# Reading a minibinder's interface with BkdR

A phenylalanine sits on a strand of BkdR, a transcriptional regulator from Pseudomonadota, close to a helical patch rich in leucines. The site offers a binder backbone groups to pair with, hydrophobic side chains to cover and glutamates to accommodate.

The target sequence: MKLDQIDRRILSHLQENARITNAELAEKVGLSPTPCLRRLRRLEKEKVITGYRSDLDLEVLGLPVSVIILVKLDKEDDASLRAFEKSIAERPEVMECVLVTGKYDYFIKVVLPSLSAYEQFLSEGLLRTENIASIESSFTLRQVAKKGPLPSP

Our starting minibinder, 77 residues long: MKIIINAASEEDAEYLRELAKMAAGVLKDAGPDSIVFIVGKGADKIIEEARRLGYSAEVIRRSPDGNTYIKMLKKNQ

This is the structural model for those sequences.
């Protein structure tokens, strides 16, 4: 799918405020409401817009423990990578899992209600996997930045 | 398998003791043989708590950046 400048402006305004009304969005991009809505629906259908999410306060929701976990596997063949990825994707406490270059294979972020929950996540989640060579866990002290709109190329 | 808990910037004594308690829980089950802590200050808090819980814990390395590596061992019967 090829994006034109009007499509890019729609996406930019949505990234700033996903609750913007169609009337307001249309005005900002120089369209009447009907063609604006048609473009928005196309961007959703073609999965240029992959979804909508809200940002939530983890402390209020009882999830104050955030941990960054770096994992190195013993076996790095494709089947072993896929098996690990499947096991991690099933865990609701896992917010992000990324295959990375460097010393470790995976960067994982979890959010949890307590250190006791983290103990259980390690013992029941990660350490049951016999393919793990090492785990290094770092606890988040504070969030410095979490940006919304993507940078312009 | 190597398990590392990196607490290099953590200075709260009670939190460091809670990390040692969490590590003891991990070591108690059919888990790893040891856990390594990386700490800047408060290595004594981890060692004291580990030993209070009946675990062996020893400094295995002090790095040039000022961090201390502490190995906490699973207990043998």
């Amino acid at each position: 799918m090829k994006l034109d400048q009007i499509d890019r402006r729609i996406l930019s305004h949505l990234q700033e405020n996903a609750r913007i009304t169609n009337a307001e969005l249309a005005e900002k991009v120089g369209l009447s409401p009907t063609p604006c809505l048609r473009r928005l629906r196309r961007l959703e259908k073609e999965k240029v817009i992959t979804g909508y999410r809200s940002d939530l306060d983890l402390e209020v929701l009882g999830l104050p423990v955030s941990v960054i976990i770096l994992v190195k596997l013993d076996k790095e063949d494709d089947a072993s990578l896929r098996a690990f990825e499947k096991s991690i994707a099933e865990r609701p406490e896992v917010m992000e899992c990324v295959l990375v270059t460097g010393k470790y294979d995976y960067f994982i972020k979890v959010v949890l209600p307590s250190l006791s929950a983290y103990e259980q996540f390690l013992s029941e989640g990660l350490l049951r996997t016999e393919n793990i060579a090492s785990i290094e866990s770092s606890f988040t002290l504070r969030q410095v930045a979490k940006k919304g709109p993507l940078p312009s190329p | 398998m190597k398990i590392i808990i990196n607490a290099a910037s953590e200075e709260d004594a009670e939190y460091l003791r809670e990390l040692a308690k969490m590590a003891a829980g991990v070591l108690k089950d059919a888990g790893p043989d040891s856990i390594v802590f990386i700490v800047g200050k408060g290595a004594d808090k981890i060692i004291e708590e580990a030993r209070r819980l009946g675990y062996s814990a020893e400094v295995i390395r002090r790095s040039p950046d000022g961090n201390t590596y502490i190995k906490m061992l699973k207990k043998n019967q």

Every structure and binding outcome here is computed, not measured.

The binder's first strand pairs with the target backbone at Ala133, Ile135 and Ser137. Its first helix lies against target Leu115, Tyr118, Glu119 and that phenylalanine, Phe139. Each step mutates the template, our best design so far, and only a predicted improvement is carried forward.

## The first helix and its neighboring loop

Does Y15L retain, exceed or fall short of the template's binding? It is predicted to retain it. Binder Tyr15, in the first helix, rests against target Leu115, while the smaller leucine only grazes it. The tyrosine's contact therefore seems to contribute little. With nothing gained, the template keeps Tyr15.

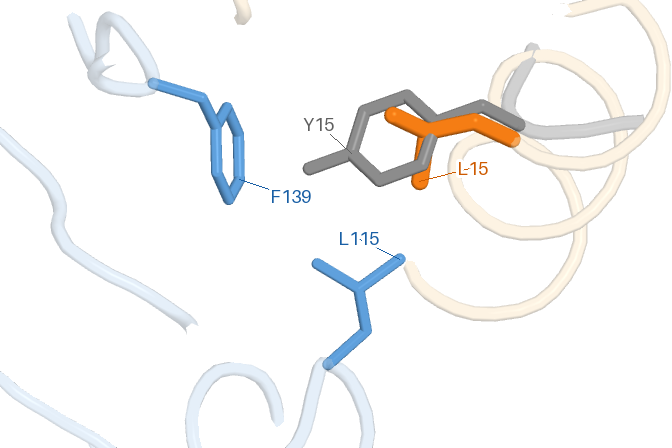
Y15L beside target Leu115 and Phe139, with the old side chain in gray, the new one in orange and target residues in blue. Each close-up shows one of several predicted models, with close polar atoms joined by dashes; the text follows the consensus of the predictions, so the two can differ.

Does S9F/V26R weaken or strengthen binding? It weakens predicted binding sharply. Binder Ser9, in a loop, only brushes target Leu141, and binder Val26, in the helix, lies against target Glu119. Arginine beside glutamate suggests a salt bridge, yet the variant has no reliable placement on the target. A long, charged side chain may not fit there, but we cannot separate its effect from the phenylalanine's.

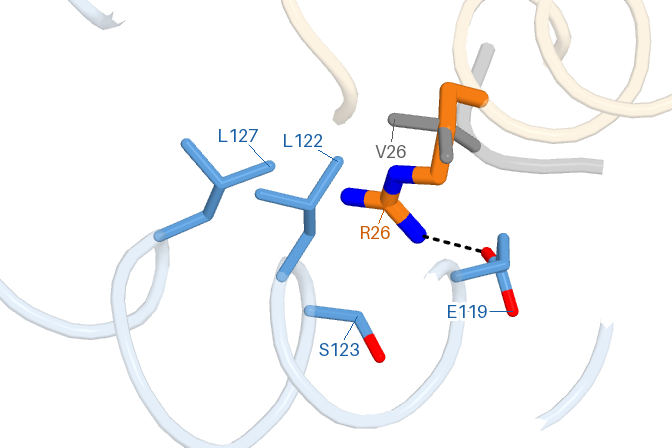
V26R with target Glu119, Leu122, Ser123 and Leu127.

## The paired strand and its surroundings

How would you describe the impact of K2S? Negligible, the prediction suggests. Binder Lys2 makes backbone hydrogen bonds to target Ala133 and Ile135 and leans on Ser134. Serine gives up that packing but keeps the hydrogen bonds, which need no particular side chain. Elsewhere, binder Asp29 comes near the similarly charged target Glu119, without an evident net cost. Lys2 stays.

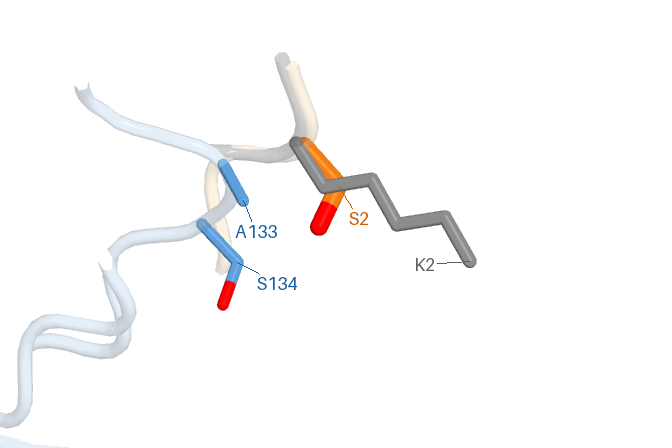
K2S with target Ala133 and Ser134.

Will V26R/P32I match, beat or trail the template? It is predicted to trail far behind. The template sets Val26 against target Glu119 and the loop residue Pro32 against target Leu127, while the variant yields no dependable complex to inspect. Arginine at position 26 has now accompanied two large setbacks. That makes it a suspect, although each time it has had a partner.

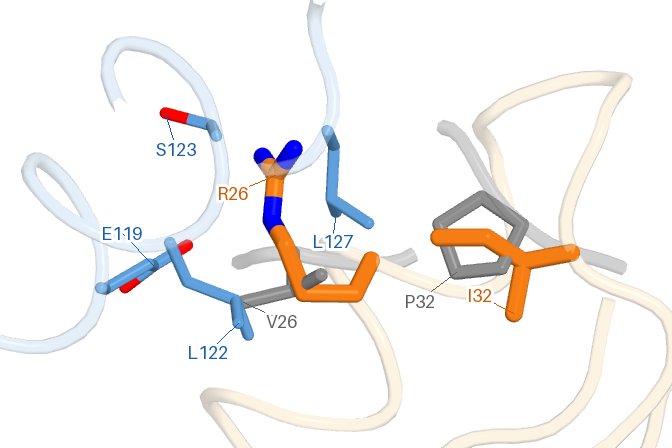
V26R/P32I with target Glu119, Leu122, Ser123 and Leu127.

Does N6L/E18L loosen or tighten binding? It loosens it greatly in the model. Binder Asn6 pairs its backbone with target Ser137, and it both touches and hydrogen-bonds to target Glu136. Binder Glu18, on the helix, scarcely reaches target Leu115. Leucine's side chain cannot donate a hydrogen bond, so position 6 is a plausible cause, but the variant's position is uncertain and neither mutation is isolated.

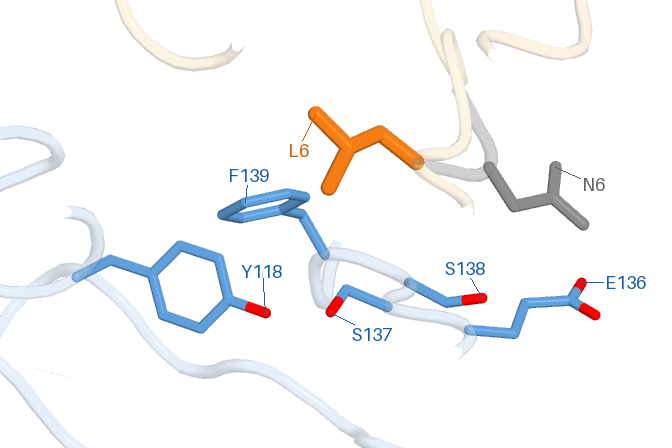
N6L, overlaid on the earlier design's pose, with target Tyr118, Glu136, Ser137, Ser138 and Phe139.

What impact should we expect from S9N? Very little, by the computation. Serine and asparagine are both small and polar, and either one merely skims target Leu141 from this loop. Elsewhere, binder Ile3 loses target Leu127, and binder Leu19 loses target Leu115 and Phe139. Binder Asp29 meets target Ser123 and nears the negative charge of Glu119. These shifts do not readily explain the even result, and the template is unchanged.

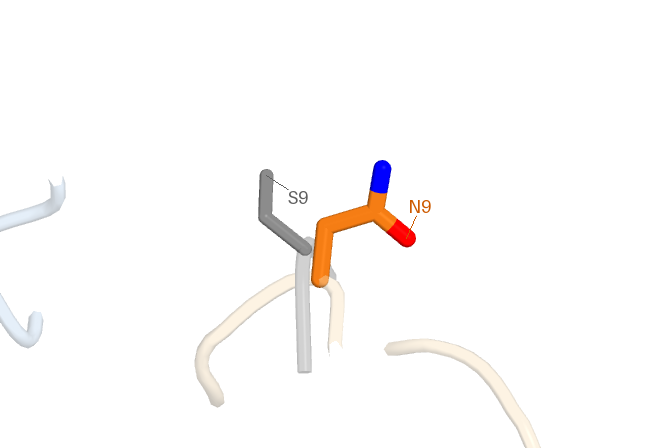
S9N, with the old binder overlaid on the new pose and no target residue near enough to draw.

Does I4S/P32F retain, exceed or fall short of the template's binding? It is expected to fall far short. Binder Ile4 sits within the paired strand, bonding through its backbone to target Ile135 and Ser137 and lying against Glu136. No trustworthy arrangement emerges for the variant. Serine favors strands less than isoleucine does, and replacing Pro32 could reshape the loop beside target Leu127. Either might be responsible.

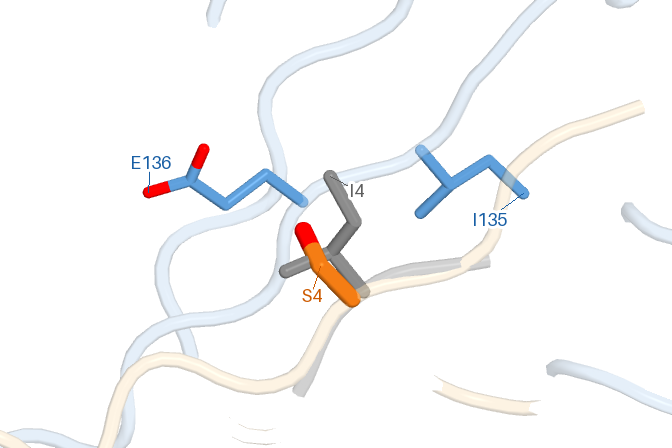
I4S with target Ile135 and Glu136.

Does N6M/V26L weaken or strengthen binding? It is predicted to weaken it severely, leaving no clear bound arrangement. Methionine cannot reproduce the hydrogen bond from binder Asn6 to target Glu136, and leucine needs more room than Val26 beside target Glu119. A second hydrophobic replacement for Asn6 has fared badly, though again in company. Our template is still the starting design.

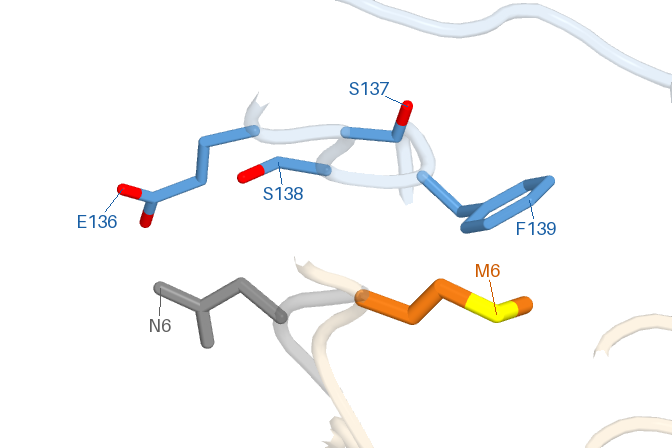
N6M, overlaid on the earlier design's pose, with target Glu136, Ser137, Ser138 and Phe139.

## Side-chain packing along helix and strand

How would you describe the impact of E18D/M22I? Most likely negligible, the model says. On the binder helix, Asp18 stays as marginal to target Leu115 as Glu18 is. Ile22 keeps methionine's contacts with target Tyr118 and Glu119 and adds Leu115, while binder Val26 loses touch with Glu119. The gain and loss may offset each other, and neither mutation is kept.

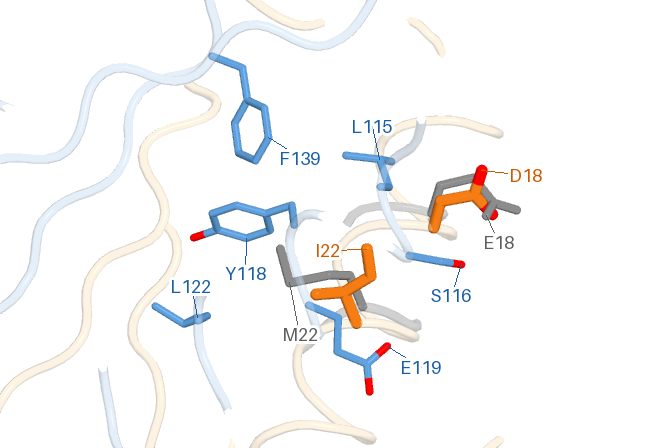
E18D/M22I with target Leu115, Tyr118, Glu119, Leu122 and Phe139.

Will I4V match, beat or trail the template? Its computed binding is about the same. Valine preserves the backbone bonds to target Ile135 and Ser137 and the packing against Glu136. Like isoleucine, it branches at the beta carbon, a shape that suits strands and probably explains the tolerance. Ile4 remains.

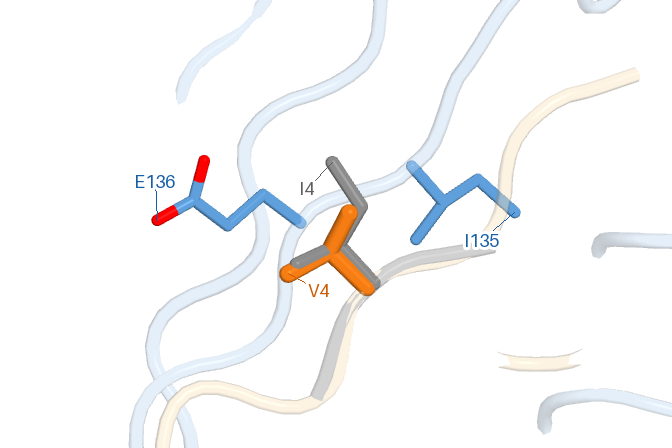
I4V with target Ile135 and Glu136.

Does Y15W/D33L weaken or strengthen binding? It strengthens predicted binding, and both mutations enter the template. Where binder Tyr15 meets only target Leu115, tryptophan's larger ring system also reaches Phe139. In the binder loop, Asp33 has no lasting target contact, whereas Leu33 lightly touches target Leu127, and Pro32 gives up its own contact there. Covering more hydrophobic surface is an appealing explanation, but neither mutation can claim the credit alone.

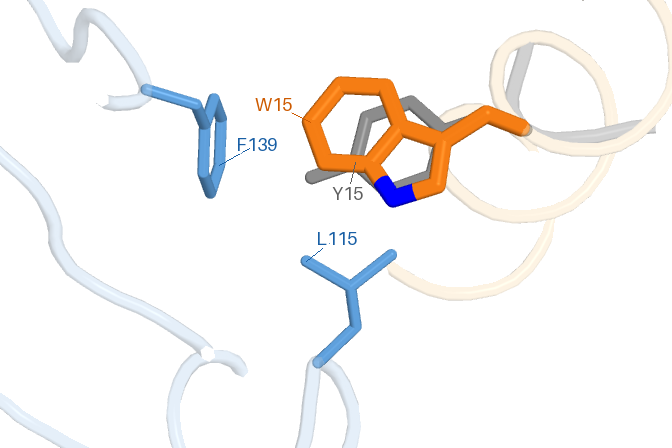
Y15W with target Leu115 and Phe139.

## Polar and nonpolar positions on the first strand

What is the impact of I4F/N6H on this new template? Negative, according to the prediction. Phe4 keeps isoleucine's backbone pairing and its contact with target Glu136. His6 keeps asparagine's hydrogen bonds and adds packing against target Glu136 and Ser138. Binder Ile3 gains target Ile135, while binder Lys2 loses target Ser134. The contacts do not account for the decline, a reminder that touching more need not help.

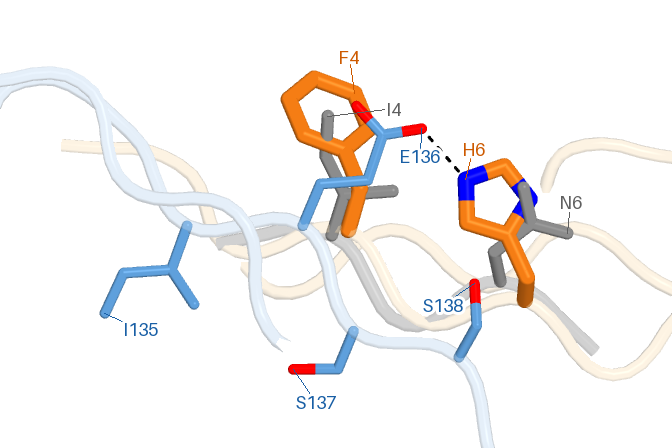
I4F/N6H with target Ile135, Glu136, Ser137 and Ser138.

Does N6T retain, exceed or fall short of the template's binding? It is predicted to fall short. Threonine maintains the backbone pairing with target Ser137 but loses the hydrogen bond to target Glu136. Here a single mutation supports the value of binder Asn6. Polarity alone seems insufficient, perhaps because threonine's hydroxyl cannot reach as far as asparagine's amide.

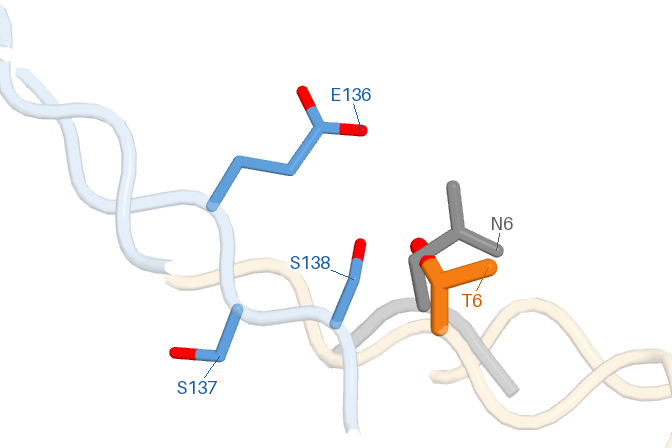
N6T with target Glu136, Ser137 and Ser138.

Does I3K/E18D loosen or tighten binding? It loosens modelled binding drastically, and the binder can no longer be placed with confidence. Binder Ile3 normally rests on target Leu127, near Ile132 and Ile135, a nonpolar setting poorly suited to lysine's charge. Glu18 hardly meets target Leu115, and E18D is tolerated alongside M22I. Suspicion thus falls on I3K, without proof.

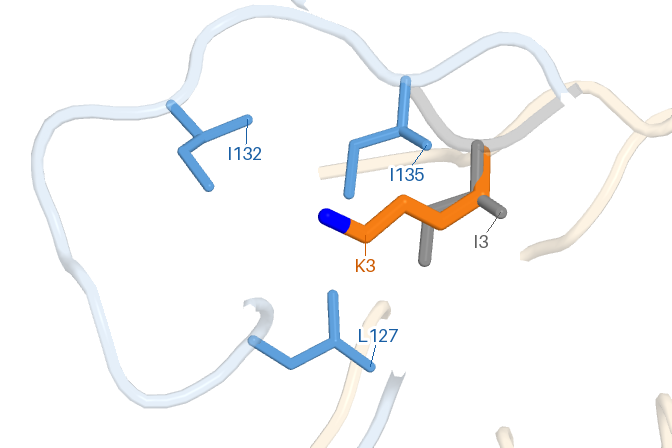
I3K, overlaid on the earlier design's pose, with target Leu127, Ile132 and Ile135.

How would you describe the impact of N6H/W15L? Strongly negative, the prediction suggests. His6 again keeps the hydrogen bonds and presses against target Glu136 and Ser138, and binder Lys2 again loses target Ser134. Leu15 gives up tryptophan's contact with target Phe139 and only grazes Leu115. The drop is larger than with I4F/N6H, hinting that Trp15 matters, although those variants also differ at position 4.

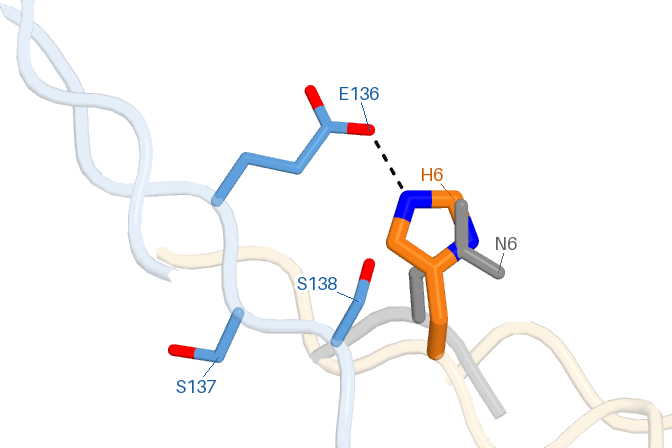
N6H with target Glu136, Ser137 and Ser138.

## The helix face and the second strand

Will L19Y/V26H match, beat or trail the template? It trails by a wide margin in the computation. Tyr19 contacts target Leu115 and Phe139, as leucine does, and His26 contacts target Glu119 and Leu122, as valine does in this template. Phe139 gains binder Met22 as a partner and loses Trp15. With so much preserved, the contacts alone leave the result unexplained.

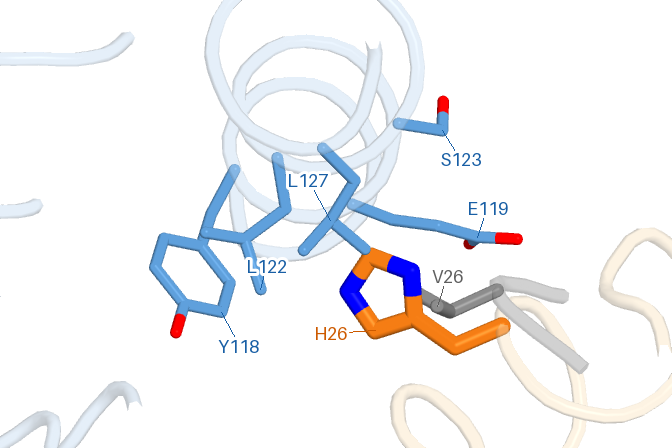
V26H with target Tyr118, Glu119, Leu122, Ser123 and Leu127.

Does L19Y alone weaken or strengthen binding? It is predicted to strengthen it, and Tyr19 joins the template. It keeps leucine's partners, target Leu115 and Phe139, and Phe139 again trades binder Trp15 for Met22. An aromatic ring may fit this patch more closely. We can now attribute the previous setback to V26H, at least alongside Tyr19. Histidine is perhaps too bulky or polar beside target Leu122.

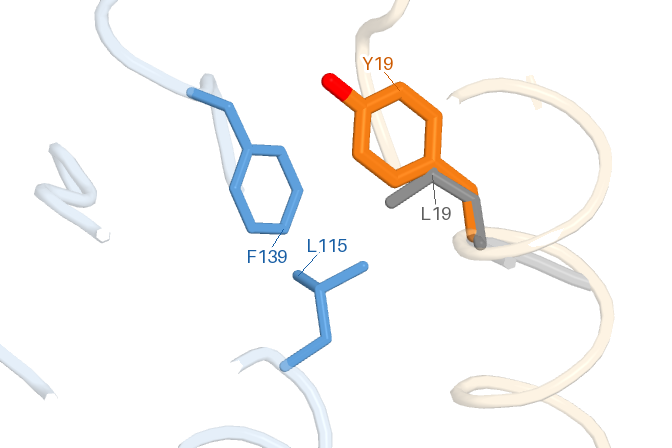
L19Y with target Leu115 and Phe139.

What impact would you expect from I35G? A severely negative one, the model indicates. Binder Ile35, on the second strand, makes no consistent contact with the target, yet with glycine there no reliable complex appears. Removing the side chain and freeing the backbone may destabilize the fold that presents the binding face. The template keeps Ile35.

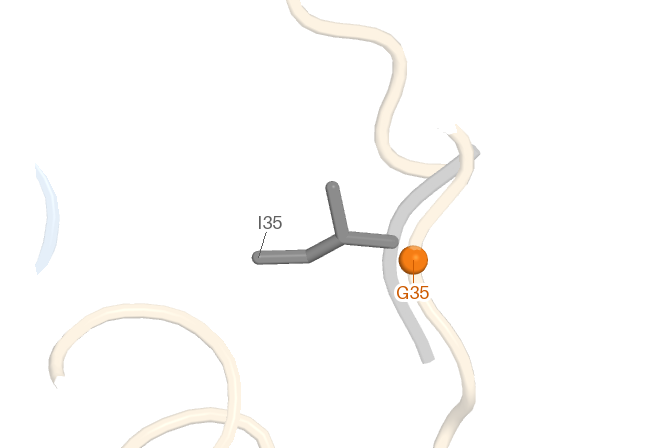
I35G, with no target residue near enough to draw.

## The whole interface

The best design carries Y15W/L19Y/D33L. It is predicted to bind far better than the start, with a confidently modelled interface.

Its sequence: MKIIINAASEEDAEWLREYAKMAAGVLKDAGPLSIVFIVGKGADKIIEEARRLGYSAEVIRRSPDGNTYIKMLKKNQ

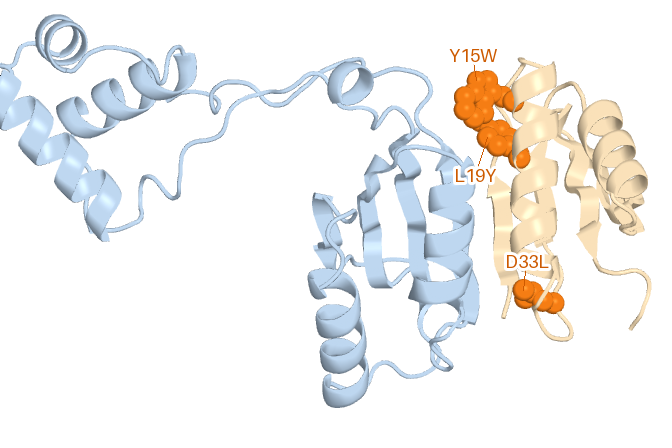
The final complex, with the target in pale blue, the binder in pale orange and side chains that differ from the start as orange spheres.

So what does BkdR want from a binder? The predictions favor a strand whose positions 2, 4 and 6 pair with the backbone of target Ala133, Ile135 and Ser137. Position 2 accepts lysine or serine, and position 4 isoleucine or valine. Position 6 does best with asparagine facing target Glu136. Nonpolar binder Met1 and Ile3 cover target Leu127, with Met1 also reaching Ile132.

On the binder helix, the predictions favor aromatic residues, with Trp15 on target Leu115 and Tyr19 on Leu115 and Phe139, though Trp15 shares its credit with Leu33. They also favor a hydrophobic position 22 against target Tyr118 and Glu119, and compact Val26 beside target Glu119 and Leu122.

They argue against threonine at binder position 6, histidine at 26 and glycine at 35. Less firmly, since the evidence comes from paired mutations, they discourage lysine at 3, serine at 4, hydrophobic residues or histidine at 6, and arginine or leucine at 26.